Researcher: The target is an FeS cluster biogenesis domain-containing protein: MVSVTETAAAKIKTLLDEQGHPEYGLRMQVVGGGCSGLSYRLAFDKDVTDQDTVIEENGVKVFVDMKSALYLAGSQLDYVDGLMSAGFKINNPNAKSSCGCGESFSA

The starting antibody Fv is: VH: EVQLVESGPGLVQPSQSLSITCTVSGFSLTNYHVHWVRQSPGKGLEWLGVIKYNGKKYYNAAFISRLSITKDNSKSQVFFKMNSLQPNDTAVYYCDRGPDEIQGERYWGQGTLVTVSA VL: DVLMTQSPLSLPVSLGDQASISCRSSQTLLDDNGLIFLEWYLQKPGQSPKLLIYKGLILAYGVPDRFSGSGSGTDFTLKISRVEAEDLGVYYCFQSTHAPATFGGGTKLEIK

Where does it sit?

Modeller: Over the target's stretch from Val80 to Lys89, with the heavy chain reaching a helix spanning Lys11 to Gln19 and the light chain reaching Gly100 to Glu103. All structures and binding outcomes here are computer predictions, not measurements. Numbering runs sequentially along each chain, and residues without a chain label are the target's.

Researcher: The first candidate combines heavy-chain H33N with light-chain S96T and A99K. The histidine grazes Met84, Ser85 and Ala86, the serine hydrogen-bonds to Ser85, and the alanine rests against Met84. Is it predicted to bind more strongly?

Modeller: Yes, it appears to, and it becomes the current lead. Heavy-chain Asn33 hydrogen-bonds to the Met84 backbone, heavy-chain Tyr53 gains a bond to Asp81, and both light-chain positions keep their partners. The added bonds may help, though no single mutation can take the credit.

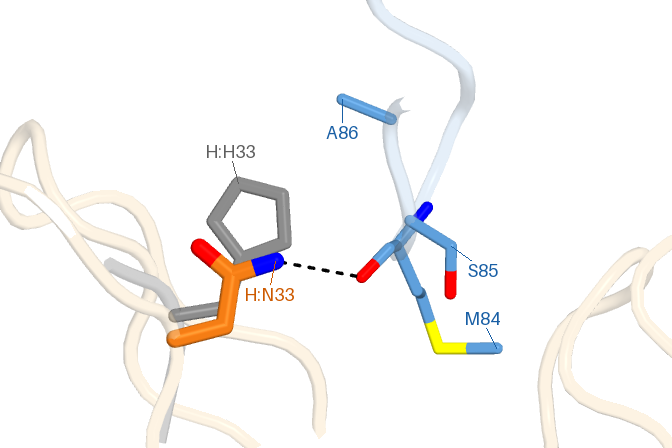
Heavy-chain H33N beside Met84, Ser85 and Ala86, with the old side chain gray, the new one orange and target residues blue. Only one of the repeated predictions is pictured each time, with dashes for its possible hydrogen bonds; the description keeps to bonds found in a majority of the models.

Researcher: Now heavy-chain N31E, Y32L and K52S. The asparagine contacts Lys11, Thr14 and Glu18, and the tyrosine hydrogen-bonds to Glu18. The lysine salt-bridges Asp81 and bonds to the Gly82 and Leu83 backbone. True or false: predicted binding stays about equal?

Modeller: False; it is far worse, with no reliable placement of the antibody. Plausibly, serine cannot replace lysine's reach and charge, leucine cannot bond to Glu18, and the new glutamate repels it.

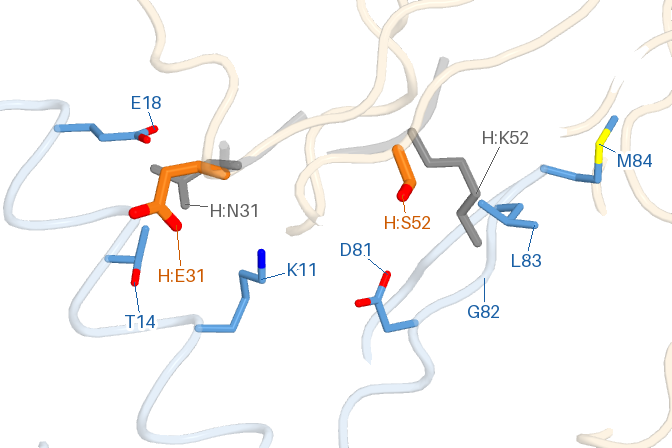
Heavy-chain N31E and K52S with Lys11, Thr14, Glu18 and Asp81 to Met84.

Researcher: Heavy-chain E101D shortens a CDR-H3 glutamate lying against Gly87 and Phe88. Does that strengthen or weaken binding?

Modeller: It is predicted to strengthen it, making this the current lead. The aspartate keeps both contacts and hydrogen-bonds to the Phe88 backbone, while heavy-chain Asp100 now meets Leu15. One methylene fewer probably positions the carboxylate better for that bond.

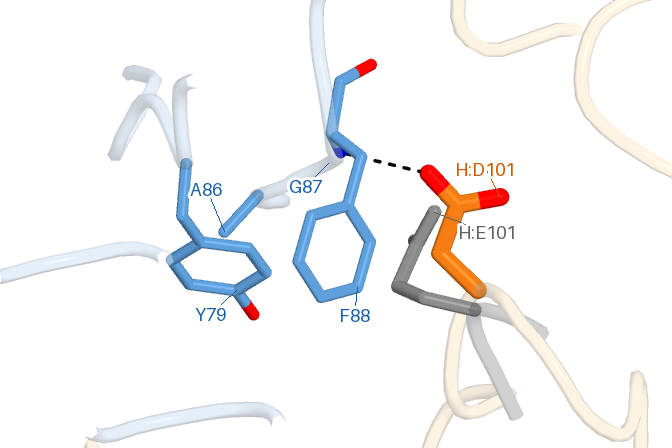
Heavy-chain E101D near Gly87 and Phe88.

Researcher: Take heavy-chain K57T and Q103V with light-chain L57F. The lysine has no lasting contact, the glutamine touches Gln19 and Phe44, and the leucine touches Cys101 and Glu103. Is stronger binding predicted?

Modeller: No, it appears weaker. The threonine makes no steady contact either, the valine only skims Gln19, and the phenylalanine trades Glu103 for Cys99. Lost packing may outweigh a new contact between light-chain Leu30 and Gly100.

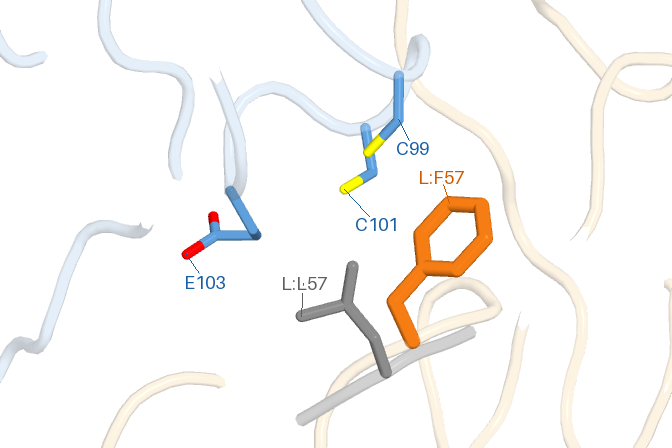
Light-chain L57F with Cys99, Cys101 and Glu103.

Researcher: Heavy-chain D101Y replaces the aspartate bonded to Phe88, and light-chain L57D replaces that same leucine. Would it be true to call this candidate level with the current lead?

Modeller: No; it is predicted to bind worse. The tyrosine only brushes Tyr79 and Phe88, losing the backbone bond, and heavy-chain Tyr32 lets go of Glu18. Light-chain Asp57 touches Cys101 and bonds to Ser104, but an acid may be unwelcome near Glu103.

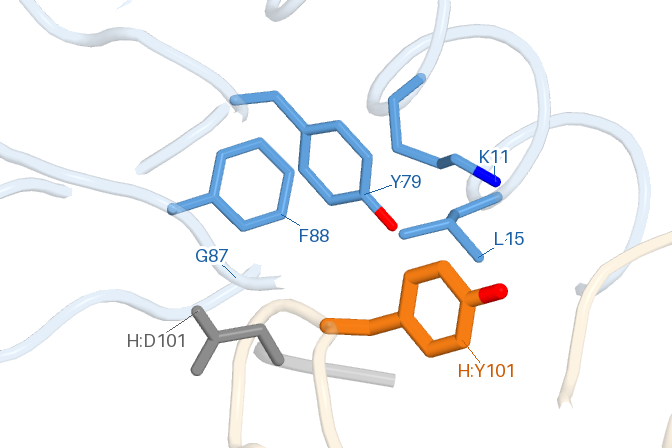
Heavy-chain D101Y with Tyr79, Gly87 and Phe88.

Researcher: What about heavy-chain Q103V alone, replacing the glutamine against Gln19 and Phe44? Stronger or weaker?

Modeller: Neither; predicted binding stays about the same, so the current lead stands. Valine keeps only Gln19, and neighbouring heavy-chain Ile102 loses Leu26 and Ala43. Glutamine's amide seems dispensable.

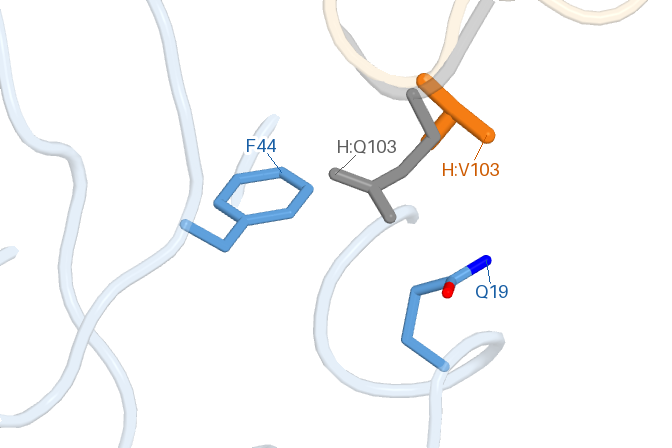
Heavy-chain Q103V beside Gln19 and Phe44.

Researcher: This candidate pairs heavy-chain P99V, at a proline with no steady target contact, with light-chain L57F, at the leucine on Cys101 and Glu103. Does the model expect tighter binding?

Modeller: No, it appears comparable, and neither mutation is kept. The valine stays off the target and the phenylalanine holds only Cys101. CDR-H3 also loses packing on Leu15 and Leu26, so the contacts don't explain the tie.

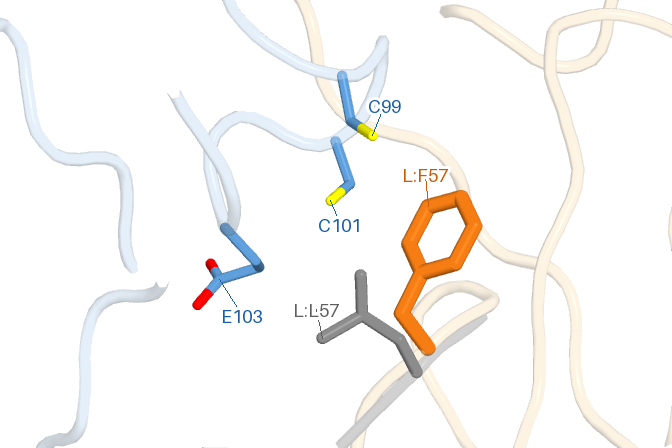
Light-chain L57F near Cys99, Cys101 and Glu103.

Researcher: Consider light-chain L57I, T96S and K99V. The leucine meets Cys101 and Glu103, the threonine bonds to Ser85, and the lysine lies on Met84. I claim predicted binding is about equal. True or false?

Modeller: True, so the current lead stays. Isoleucine keeps both partners, serine bonds to Ser85 through side chain and backbone, and valine covers Leu83 and Met84. Each replacement seems able to do its predecessor's job.

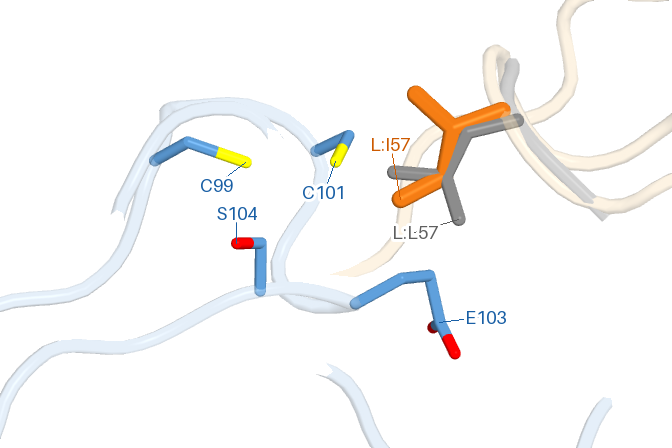
Light-chain L57I with Cys101, Glu103 and Ser104.

Researcher: Light-chain G34N, L57I and K99F change a CDR-L1 glycine with no regular contact, plus the same leucine and lysine. Which way does the prediction move?

Modeller: Toward much weaker binding. The asparagine grazes Cys101 and Gly102, the isoleucine adds Ser104, and the phenylalanine covers Leu83 and Met84. However, heavy-chain Tyr32 loses Glu18 and heavy-chain Asn33 loses its Met84 bond. Since isoleucine was tolerated before, I suspect the ring's bulk or the loss of glycine's flexibility.

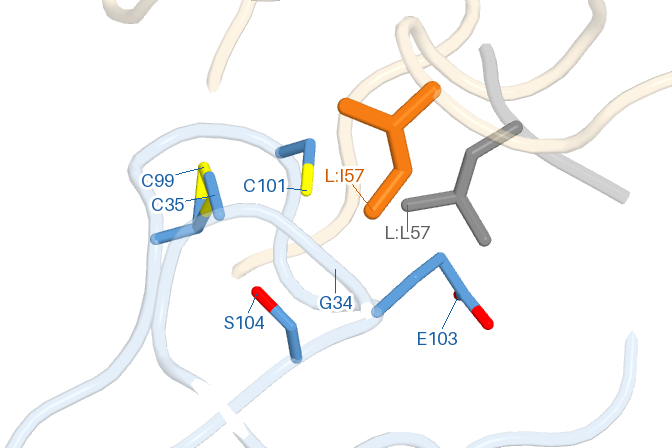
Light-chain L57I near Cys101, Glu103 and Ser104.

Researcher: Next are light-chain I36Q, F37V and P100Y. The isoleucine sits against Gly100 and Cys101, the phenylalanine covers Ser85 and Ala86, and the proline just reaches Met84. Is this predicted to bind more strongly?

Modeller: No, far more weakly, and the antibody shifts. Glutamine hardly reaches Cys101, valine keeps only Ser85, and tyrosine finds no steady partner. New light-chain contacts form, but the heavy chain loses packing on Thr14, Leu15 and Asp81. The nonpolar CDR-L1 pair may help seat the whole Fv.

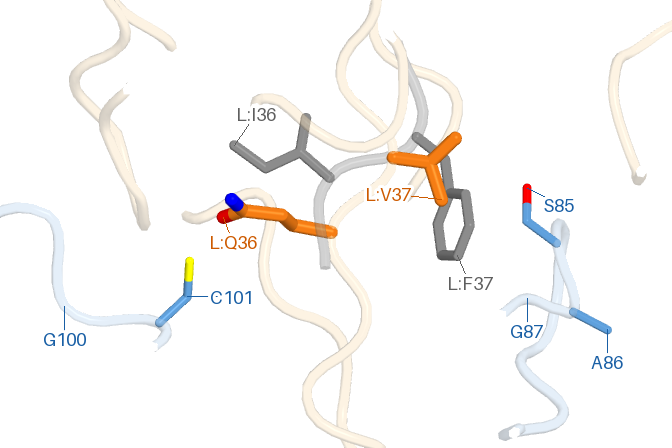
Light-chain F37V and I36Q with Ser85, Ala86, Gly100 and Cys101.

Researcher: Heavy-chain Y32R replaces the tyrosine bonded to Glu18. With it come light-chain F37V, at the ring over Ser85 and Ala86, and L57F, at the leucine on Cys101 and Glu103. About equal to the current lead, true or false?

Modeller: False; predicted binding is far worse. Arginine salt-bridges Glu18 but approaches the similarly charged Lys11, and valine scarcely touches Ser85. The antibody shifts, bringing light-chain Phe57 against Tyr40, Ser104 and Phe105. Both shifted candidates share F37V, which makes it a suspect without isolating it.

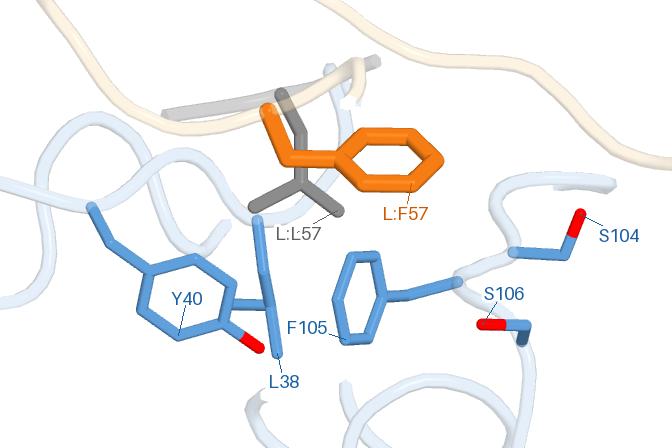
Light-chain L57F with Tyr40, Ser104 and Phe105, the old binder laid onto the new pose.

Researcher: Then heavy-chain N31H with light-chain G34N and L35R. The asparagine touches Thr14, the glycine nothing consistently, and the leucine Val80, Gly87 and Lys89. Does predicted binding strengthen or weaken?

Modeller: It weakens greatly, leaving no trustworthy structure to read contacts from. Arginine would put positive charge beside Lys89 where leucine offered nonpolar packing. G34N also recurs from an earlier large drop, so the cause is uncertain.

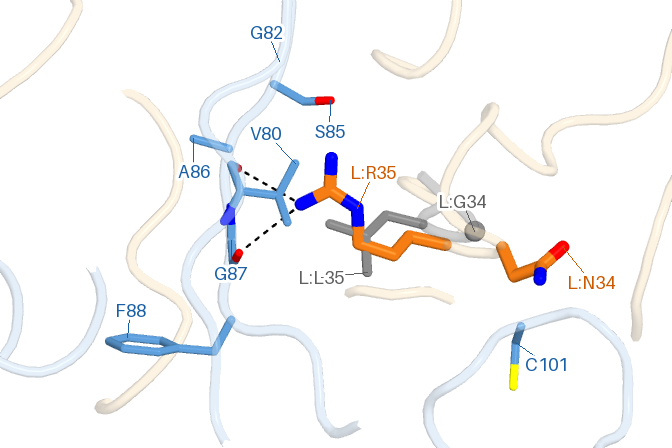
Light-chain L35R and G34N near Val80, Gly87 and Cys101.

Researcher: Is light-chain L57F by itself, replacing the leucine on Cys101 and Glu103, predicted to improve binding?

Modeller: No, it appears to weaken it. Phenylalanine touches the same two residues, so contacts don't explain the drop. The ring may fit less comfortably, although its earlier tie alongside heavy-chain P99V suggests context matters.

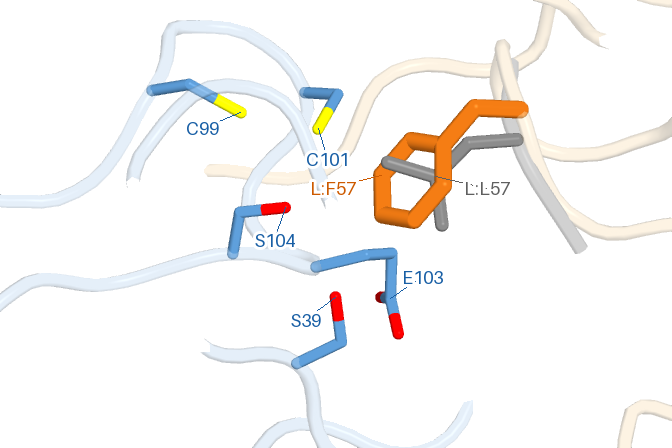
Light-chain L57F beside Cys101 and Glu103.

Researcher: Heavy-chain P99V changes the proline lying off the target, and light-chain K99E reverses the charge resting on Met84. Is it true that predicted binding is about equal?

Modeller: True, and the current lead is unchanged. Valine makes no steady contact, and glutamate still lies against Met84. That contact probably depends on the side chain's carbons more than its charge.

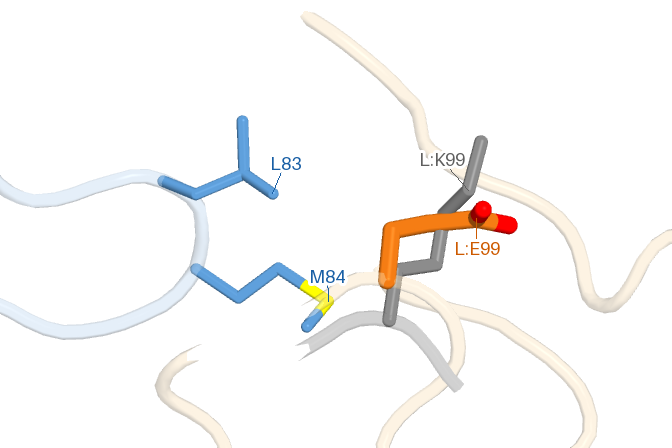
Light-chain K99E with Leu83 and Met84.

Researcher: Suppose heavy-chain P99V and Q103V go together, replacing that proline and the glutamine against Gln19 and Phe44. Strengthened or weakened?

Modeller: Binding is predicted to strengthen, and this becomes the current lead. Heavy-chain Val103 packs against both Gln19 and Phe44, while heavy-chain Val99 stays off the target. Q103V alone was neutral, so replacing proline may let the loop seat that valine better. The gain comes despite heavy-chain Ile102 losing Leu15 and heavy-chain Asp100 nearing the like-charged Glu18.

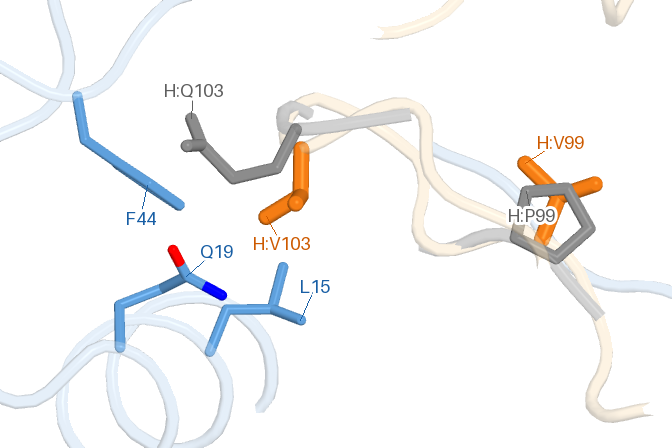
Heavy-chain Q103V and P99V with Leu15, Gln19 and Phe44.

Researcher: Which design is best overall?

Modeller: That last one, carrying heavy-chain H33N, P99V, E101D and Q103V and light-chain S96T and A99K. It is predicted to bind far better than the start, with a confidently modelled interface: VH: EVQLVESGPGLVQPSQSLSITCTVSGFSLTNYNVHWVRQSPGKGLEWLGVIKYNGKKYYNAAFISRLSITKDNSKSQVFFKMNSLQPNDTAVYYCDRGVDDIVGERYWGQGTLVTVSA VL: DVLMTQSPLSLPVSLGDQASISCRSSQTLLDDNGLIFLEWYLQKPGQSPKLLIYKGLILAYGVPDRFSGSGSGTDFTLKISRVEAEDLGVYYCFQTTHKPATFGGGTKLEIK

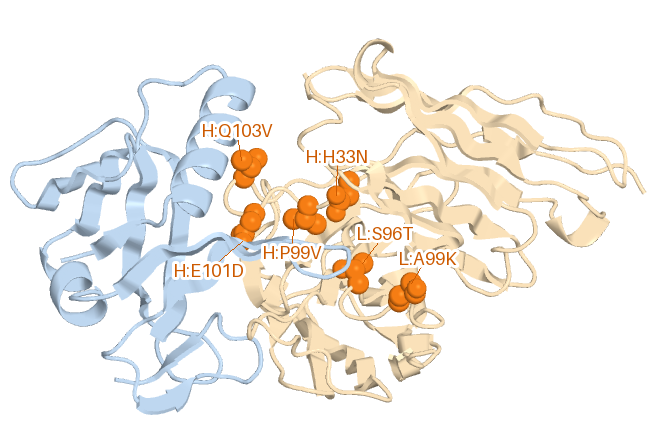
The final complex, target pale blue and binder pale orange, with side chains that differ from the start as orange spheres.

Researcher: What does this target want from a binder?

Modeller: The predictions favor polar partners along its stretch from Asp81 to Phe88: heavy-chain Lys52 and Tyr53 at Asp81, heavy-chain Asn33 at the Met84 backbone, a small hydroxyl at light-chain 96 for Ser85, and a short acid at heavy-chain 101 for the Phe88 backbone. Heavy-chain Asn31 and Tyr32 hold Glu18.

Around those bonds they favor nonpolar packing: heavy-chain Ile102 against Leu42, Phe44 and Phe88, valines at heavy-chain 99 and 103 together, and light-chain Leu35, Ile36 and Phe37. Light-chain 57 suits leucine or isoleucine, and light-chain 99 tolerates either charge or valine.

They argue against phenylalanine at light-chain 57. On evidence from combined mutations only, they also disfavor rings at heavy-chain 101 or light-chain 99, replacing light-chain Gly34, shrinking light-chain Phe37 or heavy-chain Lys52, and placing arginine near the target's lysines.